User: How can a small protein grip a surface that mixes aromatic rings, exposed backbone and charges of both signs? The target is an aminoglycoside 6'-N-acetyltransferase from Micromonosporaceae, and the design is a 64-residue minibinder.

Target: MSVELRPLTRADFPALLRWLRADHVRAWWPNVPAALDAVERKYGPRVDGVSATRVFVIEVDGVPAGIVQCYRHADYPVWEKDVGLAGAAGLDYLVGEPDQLGRGVGAAAIGAAVPVAAALYPEVSQVVAVPQAANRGSCRALERAGFTLVAVRDLESDDPSDAGPSAIYSRAAR

Starting binder: GLGPDSPRYNEIAPAFLRWLAKSEEGIARFLEIYRQTKHPEVKKRNLRLFLEALAEHIEELERQ

Modelled complex:
């Protein structure tokens, strides 16, 4: 099994829409787009490089399976203050294809994303991910990828997908 | 996963705010995000930075 990352393109938007609407994804990934125009509004600027967030497609043996996104925490100071870790890049990910669940794809994708984030943001010393603590699959994937639990914190939210405490995970960037 | 672009936060990086300030479509997009934003600190910061970006853009146009 080969897991690689490549930049998101507009050709990926139909698959991305399908993944974000999947039940196992929207349980944890909020703001489900209704149609391709909503995908374009959120992700088009990221593809075009005008957003601070960079998005990559997870490929399993050359077949698209999900996304990883990376960003510099310093570009989002309110987020950075609430997370409470300095000099960090952030990492969010999903495995969208149901037949790829339970195969270690998440851990492999996270592992591939760390050096990508370090190259994008050479000033950061650590890579951070913040799943809900109840998302045990995501927590296990991060641990398999060498991340360490730093804190469990109840970050403020009125969104049902964010209910309950967040688990803050960190790994050295290099 | 929870991050700065989640519905709870809707935090917008300064470079993207500057890009949004440069067109009627970008301004409309900013207002959509602003109206939906619940986090008080993010809402206030997004607006302040957007207004600064808009003023900066207008000053640039005046110099051309």
């Amino acid at each position: 099994m080969s897991v690689e990352l490549r930049p998101l393109t507009r050709a990926d938007f139909p698959a991305l829409l399908r993944w974000l609407r999947a039940d196992h994804v929207r349980a944890w990934w909020p703001n489900v787009p209704a149609a391709l125009d909503a995908v374009e509004r959120k992700y088009g600027p990221r593809v075009d490089g005008v957003s601070a967030t960079r998005v990559f497609v997870i490929e399993v043996d050359g077949v698209p399976a999900g996304i990883v996104q990376c960003y510099r925490h310093a570009d989002y100071p309110v987020w950075e203050k609430d997370v409470g870790l300095a000099g960090a890049a952030g990492l969010d990910y999903l495995v969208g294809e149901p037949d790829q669940l339970g195969r270690g794809v998440g851990a492999a994708a996270i592992g591939a994303a760390v050096p990508v984030a370090a190259a994008l943001y050479p000033e950061v010393s650590q890579v951070v991910a913040v799943p809900q603590a109840a998302n045990r699959g995501s927590c296990r994937a991060l641990e398999r990828a060498g991340f360490t639990l730093v804190a469990v914190r109840d970050l403020e939210s009125d969104d049902p997908s964010d209910a309950g405490p967040s688990a803050i995970y960190s790994r050295a960037a290099r | 996963g929870l991050g700065p672009d989640s519905p709870r936060y809707n935090e917008i990086a300064p470079a993207f705010l500057r890009w949004l300030a440069k067109s009627e479509e970008g301004i409309a997009r900013f207002l959509e995000i602003y109206r939906q934003t619940k986090h008080p600190e993010v809402k206030k910061r997004n607006l302040r930075l957007f207004l600064e970006a808009l003023a900066e853009h207008i000053e640039e146009l005046e110099r051309q």

Expert: It has to cover nonpolar surface while giving buried polar groups partners to replace water. All structures and binding outcomes here are computed predictions, not laboratory measurements. Each round alters the best design so far, called the parent sequence.

User: Binder Phe16, in the first helix, rests on target Pro45, Val50 and Ser51. Is Phe16Trp a stronger binder than the parent sequence?

Expert: No, it is predicted to be much weaker. No reliable bound arrangement emerges; perhaps the larger ring does not fit.

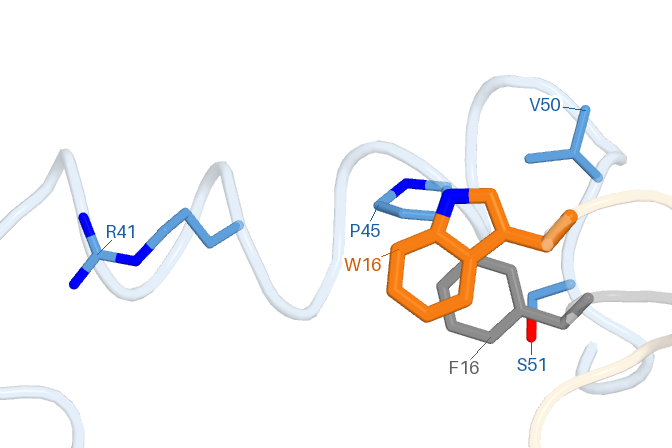
Phe16Trp near target Pro45, Val50 and Ser51, with the old side chain gray, the new orange and target residues blue. Throughout, dashed lines are the polar contacts of just the one model drawn; the text follows the consensus of the predictions, so the two can differ.

User: Nearby, binder Pro14 only grazes target Asp75. Would you expect Pro14Ala to destabilise the complex?

Expert: Yes, likely severely, and the binder's placement becomes uncertain. So slight a contact cannot explain this, though proline's rigidity may shape the helix start.

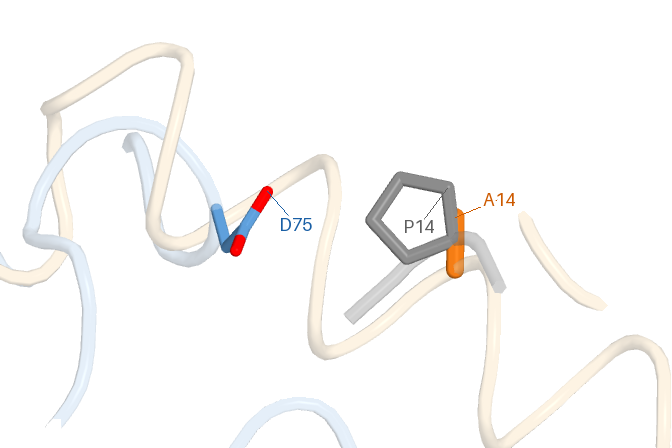
Pro14Ala laid onto the parent's pose, beside target Asp75.

User: Binder loop residue Arg8 lies against target Glu156 and Ser157. What does Arg8Tyr do to affinity?

Expert: Predicted affinity rises, and Tyr8 joins the parent sequence. It keeps both contacts and hydrogen-bonds to the Glu156 backbone. This may settle the loop, since binder Gly1 and Leu2 now reach target Ser161, and binder Ser6 reaches target Asp162.

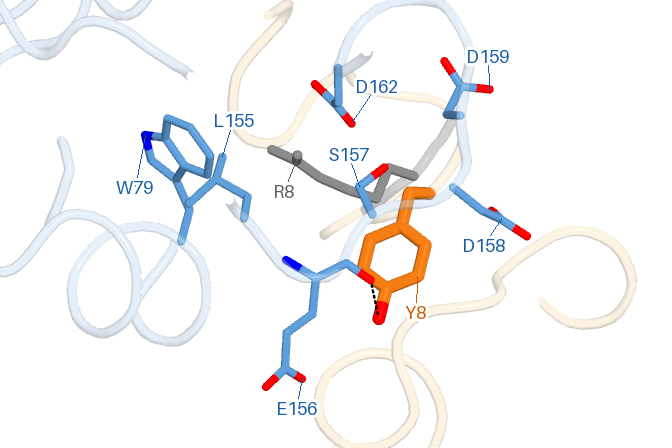
Arg8Tyr beside target Glu156, Ser157 and Asp158.

User: That Ser6 contact is a hydrogen bond. Is Ser6Pro a stronger binder?

Expert: No, it is modelled as far weaker. Proline meets target Tyr76 instead, and the binder shifts, losing its links to target Ser161 and Gln69. Both the missing hydroxyl and the constrained backbone could contribute.

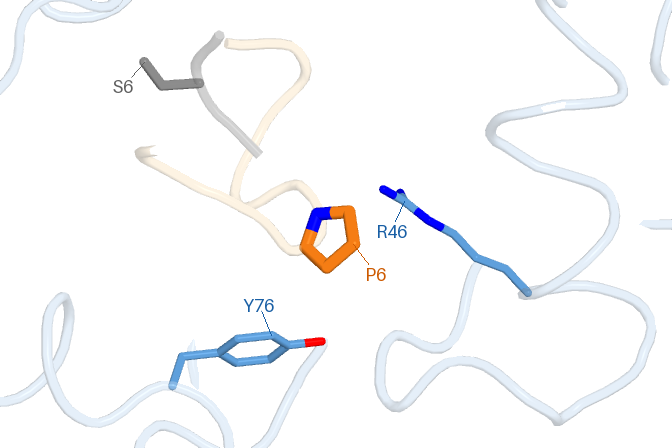
Ser6Pro near target Arg46 and Tyr76, with the parent laid onto the new pose.

User: Does Ser6Val, replacing the same Asp162 partner, strengthen or weaken the complex?

Expert: It greatly weakens the predicted complex. Valine also lies against target Tyr76, and binder Lys38 loses its salt bridge to target Asp158. This suggests a problem beyond proline's rigidity.

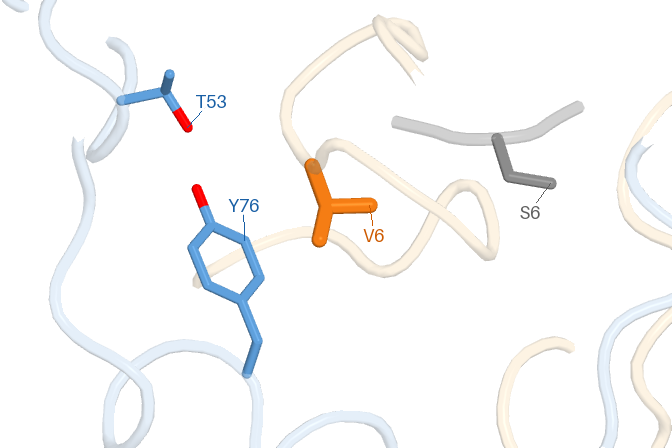
Ser6Val near target Thr53 and Tyr76, with the parent laid onto the new pose.

User: Can Ser6Glu, a polar replacement for that hydrogen-bonding serine, be regarded as beneficial?

Expert: No, it is predicted to be very detrimental. Glutamate finds no lasting partner, and the contacts with target Ser161 disappear. None of these replacements can donate serine's side-chain hydrogen bond, a plausible common cause.

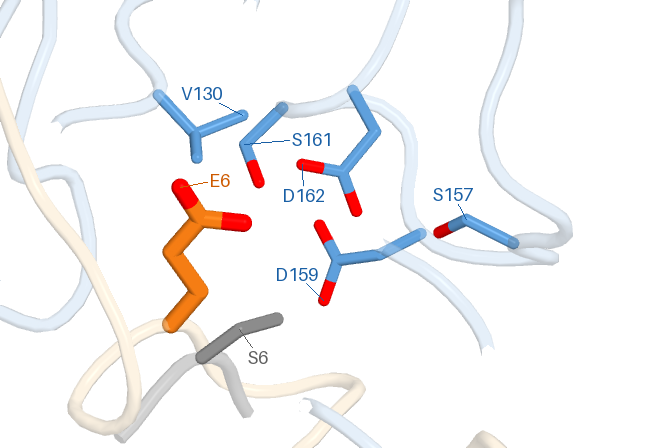
Ser6Glu near target Asp159, Ser161 and Asp162.

User: Binder loop residue Ala13 touches target Tyr76. Does Ala13Val bind more strongly than the parent sequence?

Expert: No, predicted binding is equivalent, so alanine stays. Valine additionally reaches target Ala52 and Asp75, while binder Phe16 loses target Ser51, possibly cancelling the gain.

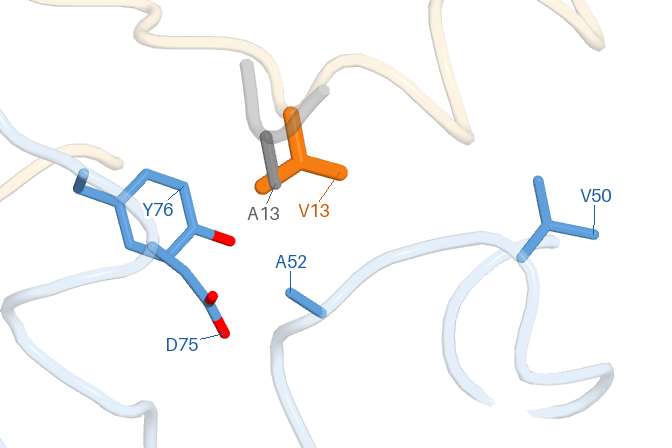
Ala13Val among target Ala52, Asp75 and Tyr76.

User: This round pairs Leu2Ile with Arg29Tyr. Binder loop residue Leu2 contacts target Trp29 and Ser161; binder Arg29, in the second helix, skims target Arg41 and Lys42. Would you expect destabilisation?

Expert: No, the complex is likely stabilised, and both changes carry forward. Ile2 keeps target Trp29, while binder Tyr29 rests on target Arg41 and binder Glu32 forms a salt bridge with it. Removing a positive charge beside a basic patch may help, but neither change is tested alone.

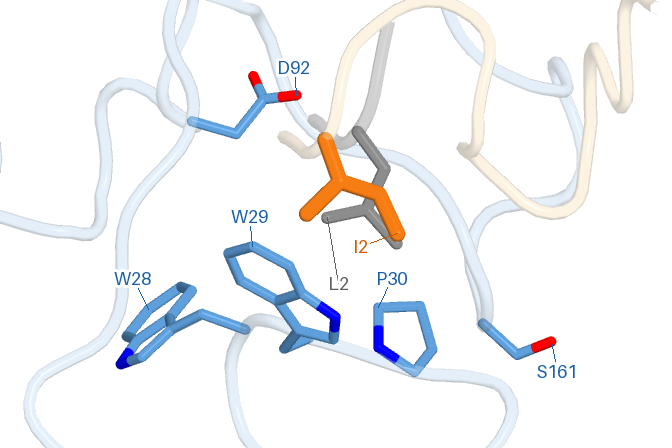
Leu2Ile near target Trp28, Trp29 and Ser161.

User: Binder Trp19, in the first helix, covers target Pro45 and Val50. Is Trp19Phe a stronger binder?

Expert: No, it is expected to bind about as well, and is not kept. Phenylalanine retains Val50, so a smaller ring seems sufficient.

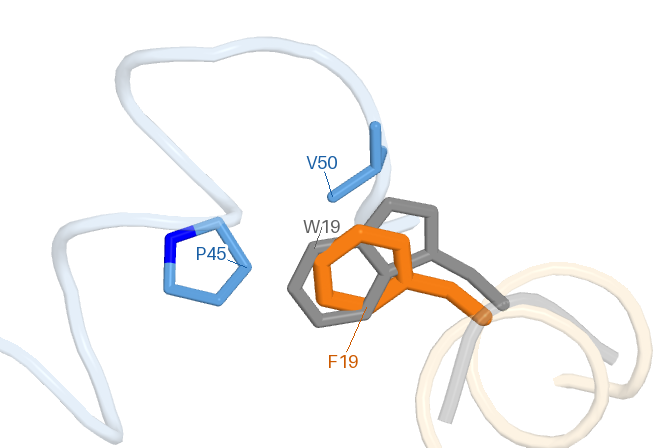
Trp19Phe beside target Pro45 and Val50.

User: Binder loop residue Tyr9 contacts target Val78, Trp79 and Asp82, hydrogen-bonding to Asp82 and the Leu155 backbone. Does Tyr9Ala strengthen or weaken the complex?

Expert: It sharply weakens the modelled complex. Alanine merely brushes target Asn31, the binder moves, and its Pro4 leaves target Tyr71, Tyr76 and Trp79. Tyrosine's ring and hydroxyl probably anchor the loop.

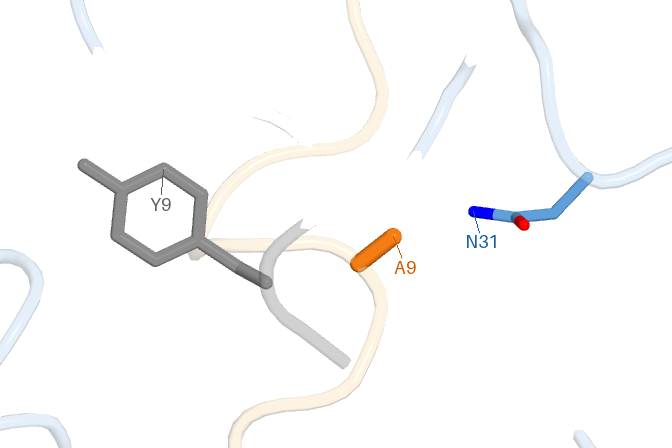
Tyr9Ala near target Asn31, with the parent laid onto the new pose.

User: Binder loop residue Glu11 lies against target Tyr76 and Val78 and hydrogen-bonds to the backbone of Val78 and Trp79. Is Glu11Leu beneficial?

Expert: No, it is predicted to be highly detrimental, leaving no dependable placement. A carboxylate can accept hydrogen bonds from backbone amides and leucine's side chain cannot, which likely explains the loss.

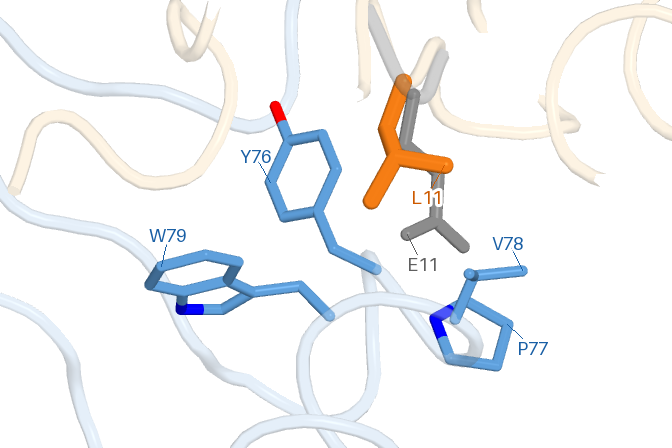
Glu11Leu beside target Tyr76, Val78 and Trp79.

User: Binder Ala13 still touches target Tyr76. Describe the effect of Ala13Asp on affinity.

Expert: Predicted affinity rises, and Asp13 enters the parent sequence. It keeps Tyr76 and hydrogen-bonds to target Ser51 and the Ala52 backbone, while binder Ile2 gains a backbone hydrogen bond with target Val130. Given valine's neutral result, polar pairing seems more useful here than bulk.

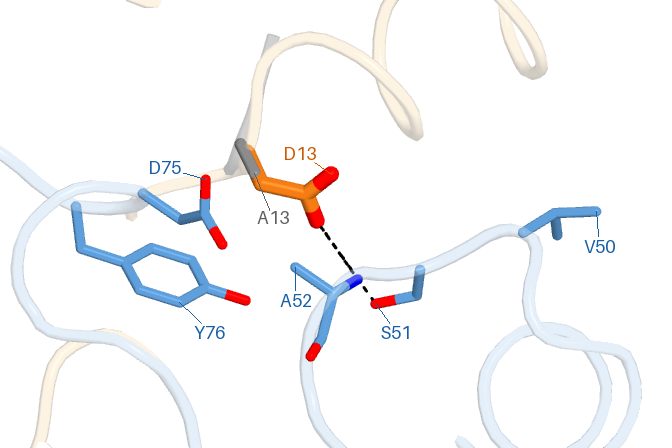
Ala13Asp among target Ser51, Ala52 and Tyr76.

User: Binder loop residue Asp5 forms salt bridges with target Lys42 and Arg46 and hydrogen-bonds to Gln69, but sits near the target's negative Asp92. Is Asp5Asn stronger than the parent sequence?

Expert: No, predicted binding is weaker. Asparagine makes only glancing contacts, so the salt bridges apparently outweigh any repulsion from Asp92.

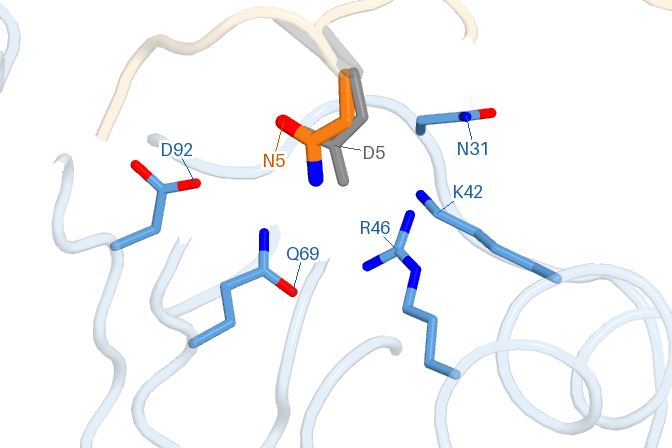
Asp5Asn among target Lys42, Arg46, Gln69 and Asp92.

User: Binder loop residue Pro4 nestles against target Tyr71, Tyr76 and Trp79, and Glu32, in the binder's second helix, pairs with target Arg41. Would Pro4Phe with Glu32Met destabilise the complex?

Expert: Yes, it is likely much less stable. The binder shifts, placing Phe4 against target Asp92, Val130 and Pro131, while Met32 has no consistent partner. Either the disturbed aromatic contacts or the lost salt bridge could be responsible.

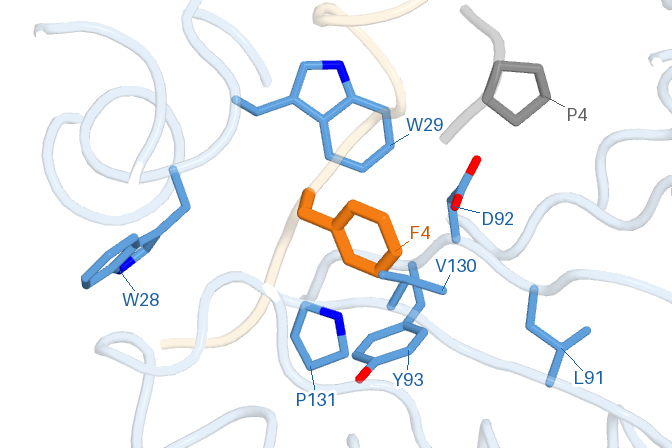
Pro4Phe near target Asp92, Val130 and Pro131, with the parent laid onto the new pose.

User: Binder loop residue Ile12 scarcely reaches target Tyr76. How does affinity respond to Ile12Phe?

Expert: Predicted affinity holds steady, and isoleucine stays. Phenylalanine only skims target Asp75 and Tyr76, suggesting a peripheral position.

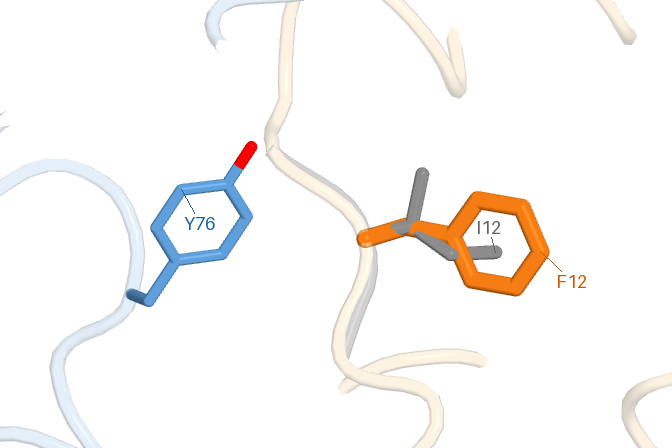
Ile12Phe beside target Tyr76.

User: With binder Pro4 on its aromatic cluster and binder loop residue His39 hydrogen-bonded to target Asp82, does Pro4Met plus His39Arg give a stronger binder?

Expert: No, it is predicted to be far weaker. Arg39 forms a salt bridge with Asp82, but the binder shifts and Met4 makes only marginal contacts. Both rounds replacing Pro4 move the binder, implicating the proline without isolating it.

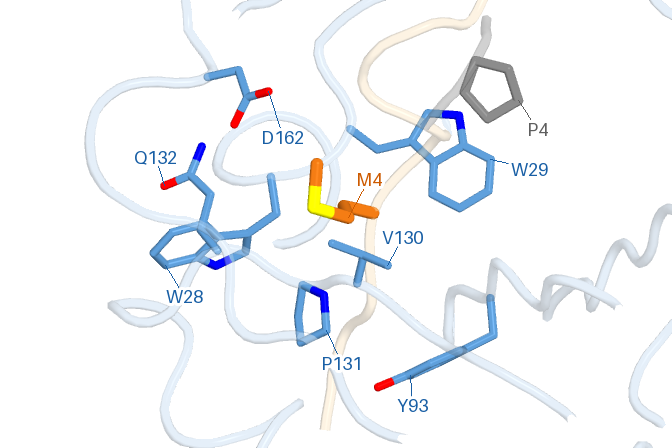
Pro4Met near target Trp28, Trp29 and Val130, with the parent laid onto the new pose.

User: Which design is best overall, and what does this target want?

Expert: The best carries Leu2Ile, Arg8Tyr, Ala13Asp and Arg29Tyr. Its interface is confidently modelled, and its predicted binding is far better than the starting design's.

Final binder: GIGPDSPYYNEIDPAFLRWLAKSEEGIAYFLEIYRQTKHPEVKKRNLRLFLEALAEHIEELERQ

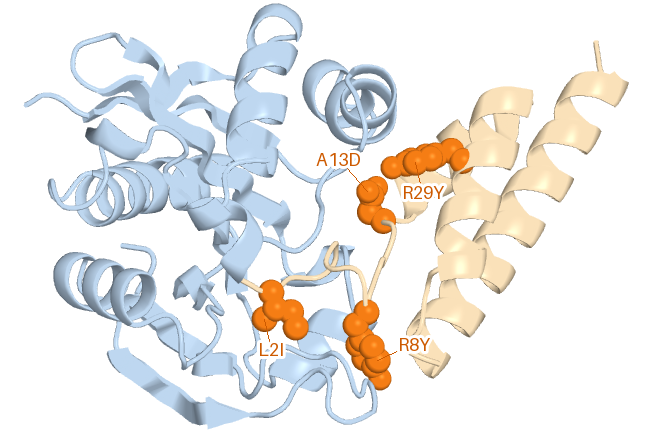
The final complex, with the target pale blue, the binder pale orange and changed side chains as orange spheres.

The predictions favor an interface carried largely by the binder's N-terminal loop: Asp5 against target Lys42 and Arg46, a small hydrogen-bond donor at position 6, tyrosines at 8 and 9, and carboxylates at 11 and 13 that bond to target backbone. Serine is preferred at 6 even though its bond is not evident in the final model.

They also favor keeping binder Pro14, Phe16 and probably Pro4, with Ile2 and Tyr29 supported only as a pair. Positions 12 and 19 tolerate phenylalanine without gain. They argue against enlarging Phe16, replacing those prolines, or trading the loop's hydrogen bonds and salt bridges for nonpolar contact.